# A nanobody against a putative pre-16S rRNA nuclease

The target is a putative pre-16S rRNA nuclease from a Gammaproteobacteria bacterium, and the sequence used may be one domain of it.

Target sequence: MVVIAIDYGEKKIGLAVGNTETMTSSPISIVKKAKTGFNWDELKEKIMEWEPNRIIIGKPLNMDGTRSDFMEKVERFAKKLRSIIDVEIEFFDERLTSFEARQLDEDSEMIDDVAAKIILDSWLNNEHS

The binder was a 117-residue nanobody, numbered here sequentially along its chain rather than by an antibody scheme.

Starting sequence: QVQLVESGGGLVQAGGSLRLSCAASGITLSINGTAWYRQDPGKQRALVARISRSGSTTYDDSVKGRFTISRDNAKNTVHLQMNSLKPEDTAVYYCNAPDILRPQRYWGQGTQVTVSS

Structure prediction before any mutation:
Amino acid sequence: MVVIAIDYGEKKIGLAVGNTETMTSSPISIVKKAKTGFNWDELKEKIMEWEPNRIIIGKPLNMDGTRSDFMEKVERFAKKLRSIIDVEIEFFDERLTSFEARQLDEDSEMIDDVAAKIILDSWLNNEHS
Amino acid sequence: QVQLVESGGGLVQAGGSLRLSCAASGITLSINGTAWYRQDPGKQRALVARISRSGSTTYDDSVKGRFTISRDNAKNTVHLQMNSLKPEDTAVYYCNAPDILRPQRYWGQGTQVTVSS
């Protein structure tokens, strides 16, 4: 199964691709917000070249499990994405990422597609547990 | 080692036709999507046409009805038939294939298409 992970941010969207048969993943790219908003055609193209079976979007909950204000923005993003892409979309709880994975993300000051890869690697490991 | 090799470019008069080919080795095009991109001078590469692993096709609006993408699984080759060529079709054309198994993207070296008015 080919899977795309998305790290949604207000200024940047990070993308990673993985394969559940090989248990591997790679960062793909970042889509930056222009003055006119995100380029949805670019985003769709970068996702659909992989023909994914599933899309995973990181879910930014507060540490106590309550909904953050940012979660509403993530849900609106997902709704828009569903309107332009016919692929199953699943949310994944970002609190499930490992401590080591979070440290790598903090040390990588510019790499949002690496953050998407961390989400995807956590999801891949959770599917086999 | 993955290689994508484009051919079939050249100089043609407006209204003419060209057929581009992309021969692949080290990657199986029947299990991956394949696309043609083009790059105008000073611009980023833009999608022209895509064929999915199932054989579904999509086209940029500027080429719909004039260009046809197809795949020959036996030869591991993808083609772009370009009809009714216009000067604005002048660009370097690139073959692109993602390998879903690695995963990783691969590009050819490009082939020049020049359409004279």

The target's site had two parts. Val2, Val17 to Asn19 and Thr24 to Ser26 lay in strands, with Glu21 and Thr22 in a connecting loop. Beside them, a helix presented Glu45, Glu49 and Trp50, followed by Glu51 in a loop. The nanobody's CDR3 ran along the strands and reached Trp50, while CDR1, CDR2 and the framework faced the helical glutamates and Glu51.

All structures and binding effects here were computed rather than measured, and may be mistaken. Each design was made from, and compared with, the best one so far, called the template.

## The strand edge and the end of the helix

The first design swapped arginine 102 to threonine in CDR3, where the arginine's backbone hydrogen-bonded to the target's Thr24. Predicted engagement remained steady, and the template stayed. Threonine kept the bond, which suggested that the main chain did the work here.

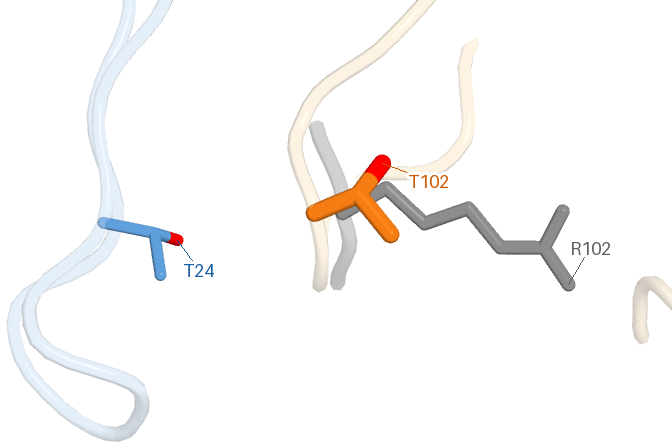
Arginine 102 to threonine beside Thr24, with the old side chain gray, the new one orange and the target's residues blue. The close-ups each come from a single predicted structure, whose polar contacts are dashed; the text follows the consensus of the predictions, so the two can differ.

In CDR1, glycine 33 to proline replaced a residue whose backbone hydrogen-bonded to the target's Glu51. This variant was predicted to bind better and became the template. Proline cannot donate a backbone hydrogen bond, but its ring packed against the target's Trp50 and Glu51. Filling that space, perhaps with some stiffening of the loop, apparently outweighed the lost bond.

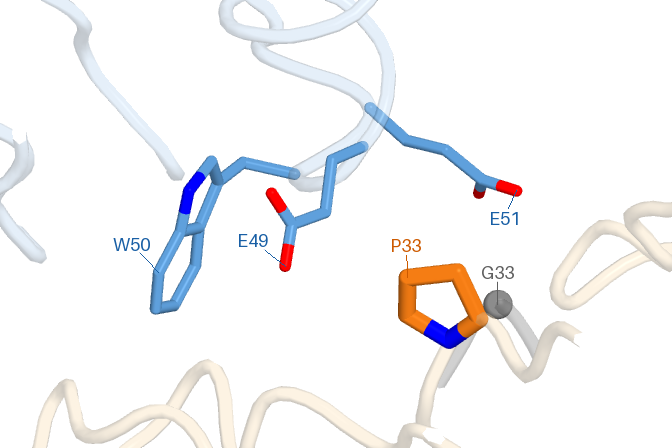
Glycine 33 to proline, with the target's Glu49, Trp50 and Glu51.

Next came arginine 105 to histidine in CDR3. The arginine formed a salt bridge with the target's Glu49 and lay against Trp50. The swap sharply lowered predicted binding and was dropped. Histidine still touched Trp50 but offered Glu49 only a hydrogen bond. Being shorter and mostly uncharged, it was probably a poor substitute beside this carboxylate.

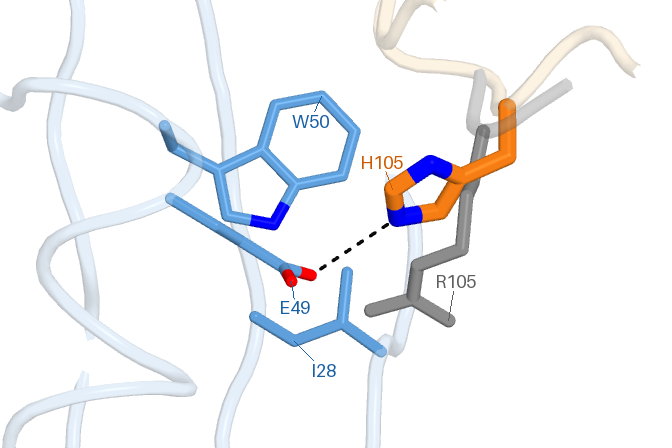
Arginine 105 to histidine, with the target's Ile28, Glu49 and Trp50.

One design combined arginine 50 to tyrosine in CDR2 with proline 98 to histidine in CDR3. The arginine only grazed the target's Glu45, Met48 and Glu49, while the proline rested on Glu49 and Trp50. Relative to the template, the pair was expected to bind far worse, and it was set aside. The complex could not be modelled reliably, so there were no new contacts to interpret and neither swap could be singled out.

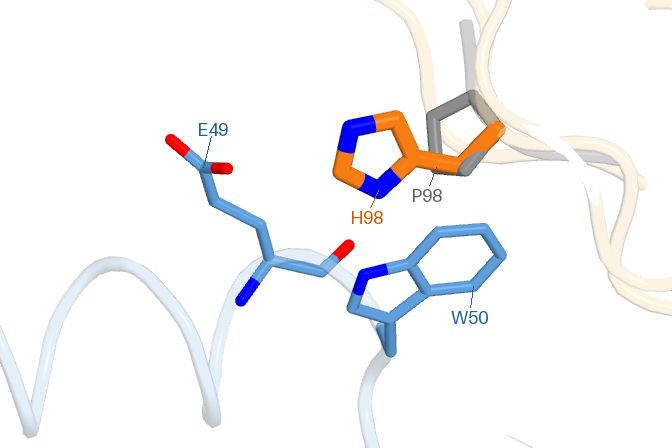
Proline 98 to histidine, with the target's Glu49 and Trp50.

## The Glu21 loop and the Trp50 surface

Isoleucine 31 to aspartate in CDR1 was tried with leucine 101 to arginine in CDR3. The isoleucine had no consistent contact, and the leucine's backbone hydrogen-bonded to the target's Thr22. The computed verdict was a gain, and both swaps entered the template. Asp31 also made no lasting contact. Arg101 kept the bond to Thr22, packed against it, and added a backbone bond to Thr24 and a salt bridge with Glu21. A polar side chain may have suited this polar loop better, although the design did not separate the two swaps.

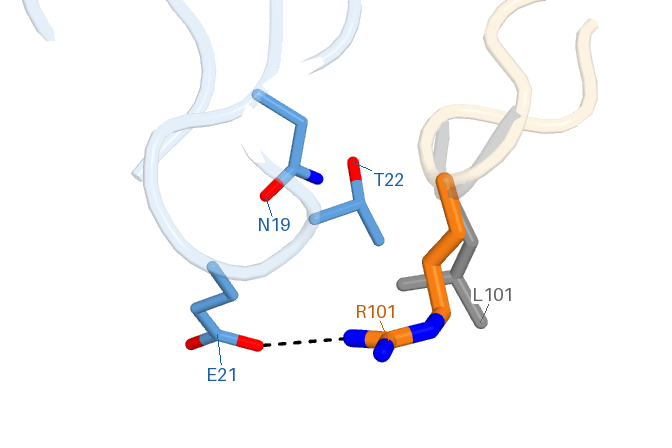
Leucine 101 to arginine, with the target's Asn19, Glu21 and Thr22.

Proline 98 to leucine changed the CDR3 residue resting on the target's Glu49 and Trp50. The variant's predicted engagement intensified, making it the new template. Leucine touched the same two residues, and its larger nonpolar side chain plausibly fitted the tryptophan ring more closely. Nearby, the binder's Tyr37 gained a hydrogen bond to Glu49 as Asn96 lost one, and Pro33 and Leu47 came away from the target's Trp50 and Glu45, respectively.

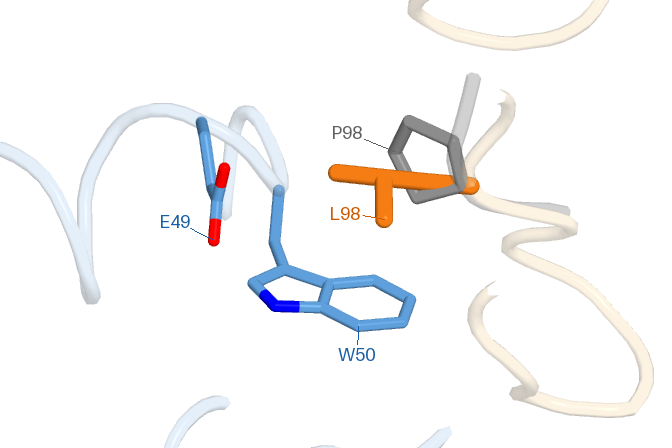
Proline 98 to leucine, with the target's Glu49 and Trp50.

## Around Trp50, Glu51 and Thr24

Threonine 34 to methionine altered a CDR1 residue with no regular target contact. The two designs bound equally well in the model, so threonine stayed. Methionine made no such contact either, which probably explained the tolerance.

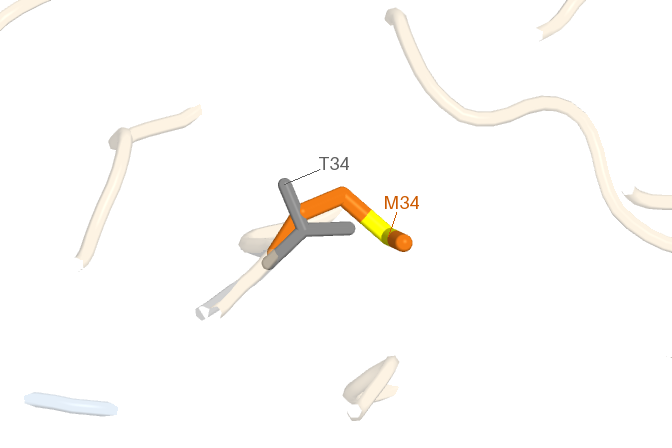
Threonine 34 to methionine, with no target residue close enough to be drawn.

In CDR3, glutamine 104 to tyrosine replaced a residue that only brushed the target's Trp50. Predicted binding held steady, and the swap was not adopted. Tyrosine's contact was just as marginal, so its ring apparently was not placed to stack on the tryptophan.

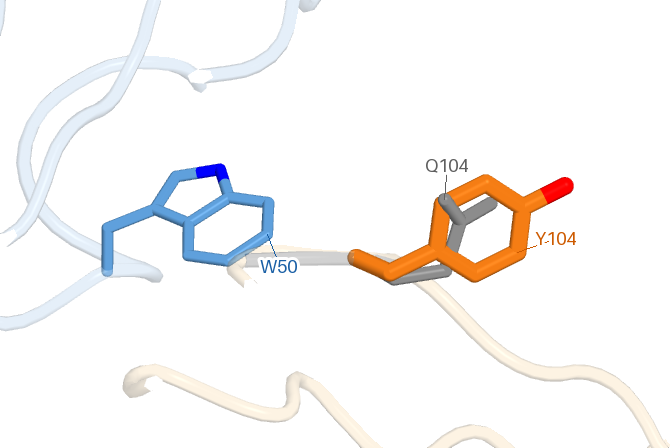
Glutamine 104 to tyrosine, with the target's Trp50.

Serine 52 to lysine lengthened a CDR2 side chain that scarcely reached the target's Glu51. This design was expected to bind about as well as the template, which was retained. Lysine lay against Glu51 without forming a salt bridge. Merely placing a positive charge near the acid seemed to add little.

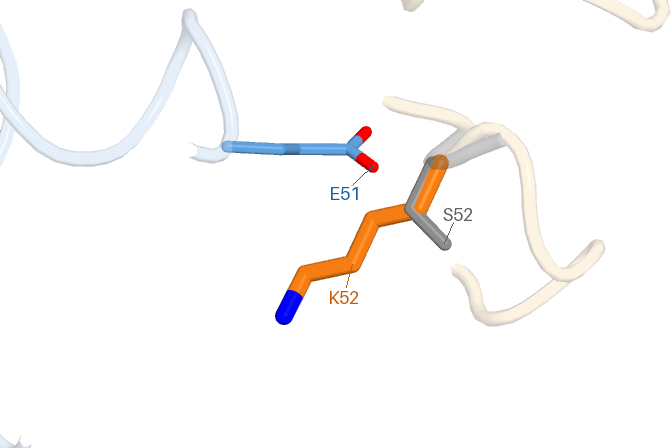
Serine 52 to lysine, with the target's Glu51.

The next swap was proline 33 to isoleucine, where the template's proline packed against the target's Glu51. The predicted effect was neutral, and proline remained. Isoleucine made the same contact, suggesting that modest nonpolar bulk mattered more here than proline's rigidity.

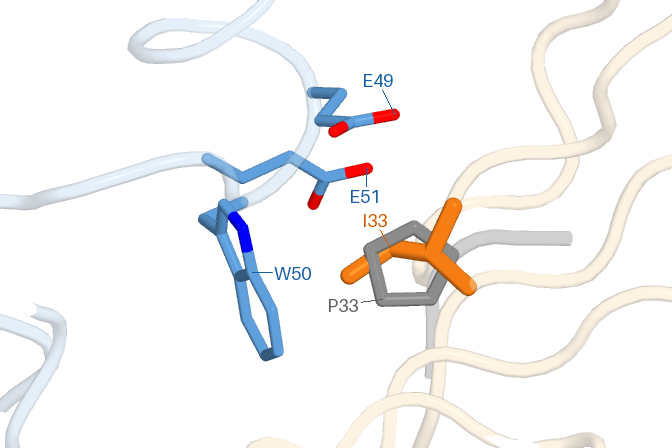
Proline 33 to isoleucine, with the target's Glu49, Trp50 and Glu51.

Arginine 102 to lysine returned to the residue whose backbone bonded to the target's Thr24. Modelled engagement was essentially unchanged, as was the template. Like threonine, lysine preserved the bond, again pointing to a main-chain role.

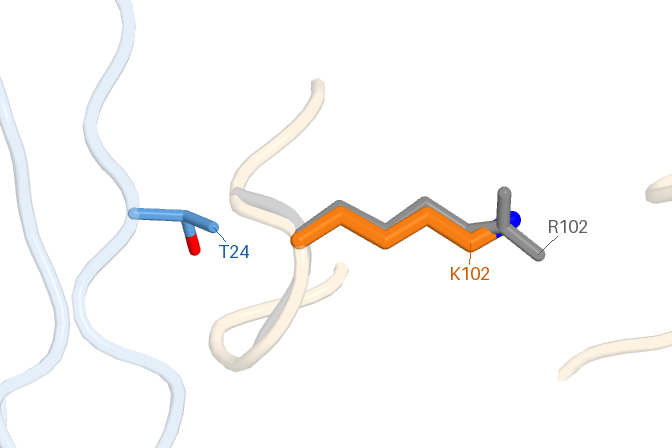
Arginine 102 to lysine, with the target's Thr24.

## Between the strands and the helix

Leucine 98 to valine was paired with proline 103 to methionine in CDR3. The leucine lay on the target's Glu49 and Trp50. The proline nestled among Val17, Thr24, Ser25 and Trp50, with a backbone hydrogen bond to Ser26. The variant was predicted to bind far worse and was discarded. Valine kept leucine's partners, while methionine reached Gly18 but lost Thr24 and the Ser26 bond. The binder's Arg102 lost its bond to Thr24, and Tyr37 and Arg50 lost theirs to Glu49 and Glu45. CDR3 may have shifted off the strand edge, though either swap could have contributed.

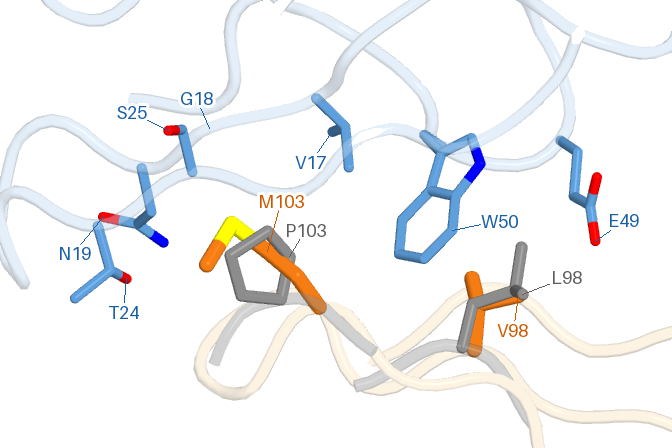
Proline 103 to methionine and leucine 98 to valine, with target residues including Val17, Thr24, Ser25, Glu49 and Trp50.

Proline 33 to lysine put a charge where the proline had rested against the target's Glu51. Predicted binding fell steeply, and the template stood. Lysine did form a salt bridge with Glu51 and a hydrogen bond to the backbone of Glu49. However, the binder's Arg53 lost a backbone bond to Glu51, and Tyr37 and Arg50 lost contacts with Glu49. The long, charged side chain probably disrupted more than it supplied.

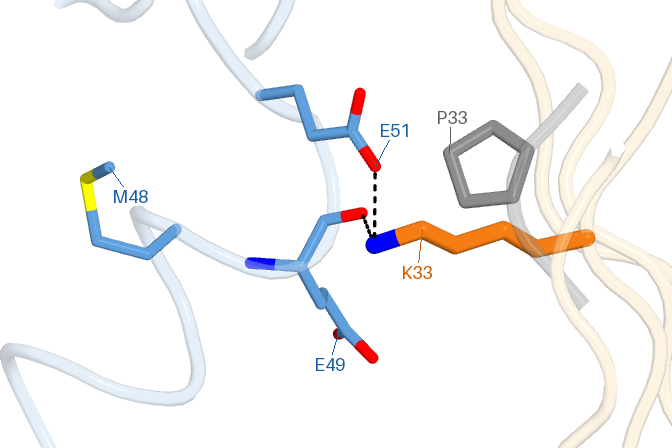
Proline 33 to lysine, with the target's Met48, Glu49 and Glu51.

Leucine 98 to arginine replaced the nonpolar side chain lying on the target's Glu49 and Trp50. It too was expected to bind far worse than the template and went no further. Arginine kept both contacts and added a salt bridge with Glu49, but the binder's Arg102 lost its bond to Thr24 and Pro103 left Ser25. Accommodating the longer, charged group may have pulled CDR3 from the strand.

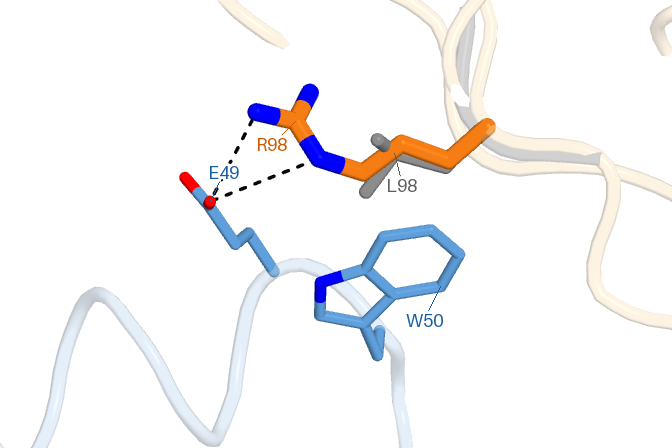
Leucine 98 to arginine, with the target's Glu49 and Trp50.

Proline 103 to lysine changed the residue seated among the target's Val17, Thr24, Ser25 and Trp50 and bonded to Ser26. The computed result was a large loss, so proline was kept. No dependable bound structure emerged. As an inference, a long, flexible side chain may not fit this compact pocket, which would also agree with the methionine design, and burying a charge would add to the cost.

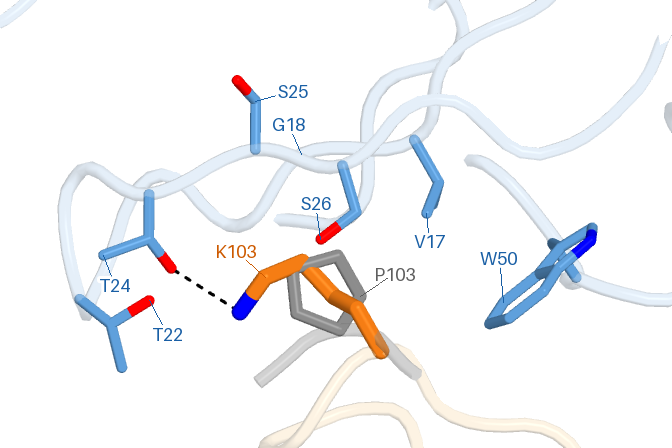
Proline 103 to lysine, with target residues including Val17, Thr24, Ser25, Ser26 and Trp50.

## The Glu21 loop and the helix face

Serine 52 to arginine was combined with arginine 101 to asparagine. The serine hardly touched the target's Glu51, while Arg101 made a salt bridge with Glu21, packed on Thr22 and had backbone bonds to Thr22 and Thr24. Predicted engagement stayed level, and neither swap was carried forward. Arg52 lay against Glu51, as lysine had. Asn101 kept both backbone bonds and hydrogen-bonded to Asn19. The Glu21 salt bridge therefore looked dispensable, unless Arg52 compensated for its loss.

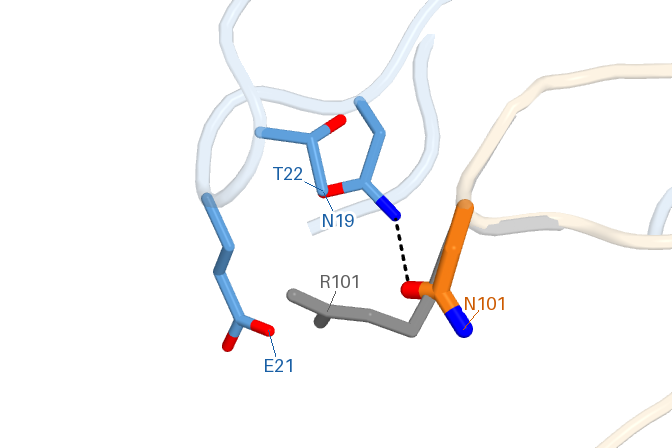
Arginine 101 to asparagine, with the target's Asn19, Glu21 and Thr22.

Aspartate 99 to serine removed a CDR3 charge that only skimmed the target's Trp50. The model had the variant binding about equally well, and aspartate stayed. Serine was just as peripheral, and although the binder's Pro103 lost contact with Trp50, there was no evident cost.

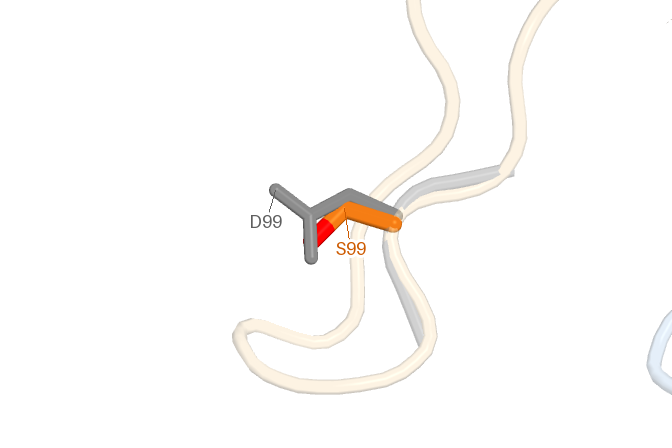
Aspartate 99 to serine, with no target residue close enough to be drawn.

Proline 33 to phenylalanine was tried with arginine 50 to histidine. The proline touched the target's Glu51, and in this template the arginine formed a salt bridge with Glu45 and packed along Glu49. The pair lowered predicted binding and was not kept. Phenylalanine reached Trp50 as well as Glu51, but histidine lost the salt bridge and barely met Glu49. The binder's Arg53 also lost its hydrogen bonds and packing with Glu51. Crowding by the ring, the missing charge, or both could have been responsible.

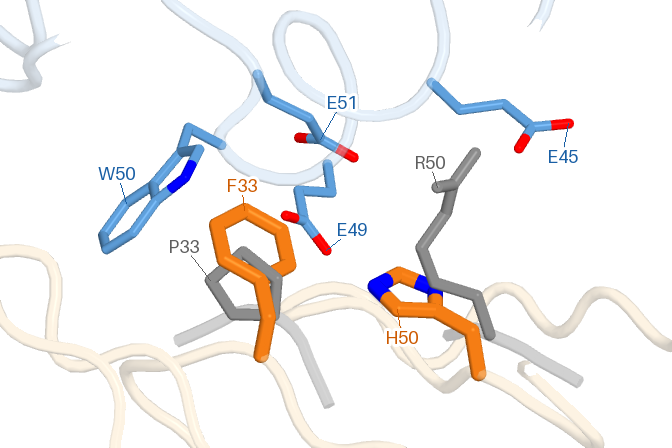
Proline 33 to phenylalanine and arginine 50 to histidine, with the target's Glu45, Glu49, Trp50 and Glu51.

## What the target wants from a binder

The best design carried isoleucine 31 to aspartate, glycine 33 to proline, proline 98 to leucine and leucine 101 to arginine. It was predicted to bind far better than the starting nanobody, with a confidently modelled interface.

Final sequence: QVQLVESGGGLVQAGGSLRLSCAASGITLSDNPTAWYRQDPGKQRALVARISRSGSTTYDDSVKGRFTISRDNAKNTVHLQMNSLKPEDTAVYYCNALDIRRPQRYWGQGTQVTVSS

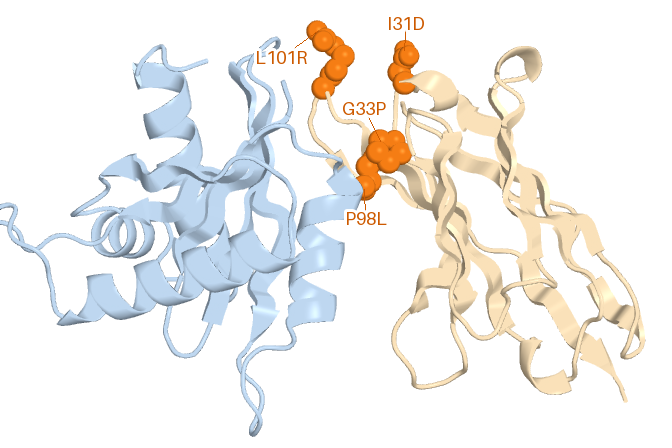
The whole final complex, with the target pale blue, the binder pale orange and the side chains that differ from the start as orange spheres.

Along the strands, the predictions favored a CDR3 whose backbone, from Ile100 to Pro103, hydrogen-bonded to the target's Asn19, Thr22, Thr24 and Ser26. The binder's Ile100, never varied, covered Val2, and its compact Pro103 filled the pocket by Val17 and Trp50. Position 101 accepted arginine or, in a paired swap, asparagine, while position 102 took arginine, lysine or threonine.

On the helix side, they favored moderate nonpolar side chains: leucine at binder position 98 against the target's Trp50, and proline or isoleucine at 33 against Glu51. Around these sat the binder's arginines, with Arg105 paired with Glu49, Arg50 with Glu45 and Arg53 with Glu51. Only Arg105 was tested alone, and histidine could not replace it. The swaps tried at binder positions 34, 52, 99 and 104 made little predicted difference.

The predictions argued against long, charged side chains at binder positions 33, 98 and 103. Even on this acidic surface, new salt bridges at 33 and 98 came with much weaker predicted binding and the loss of existing hydrogen bonds.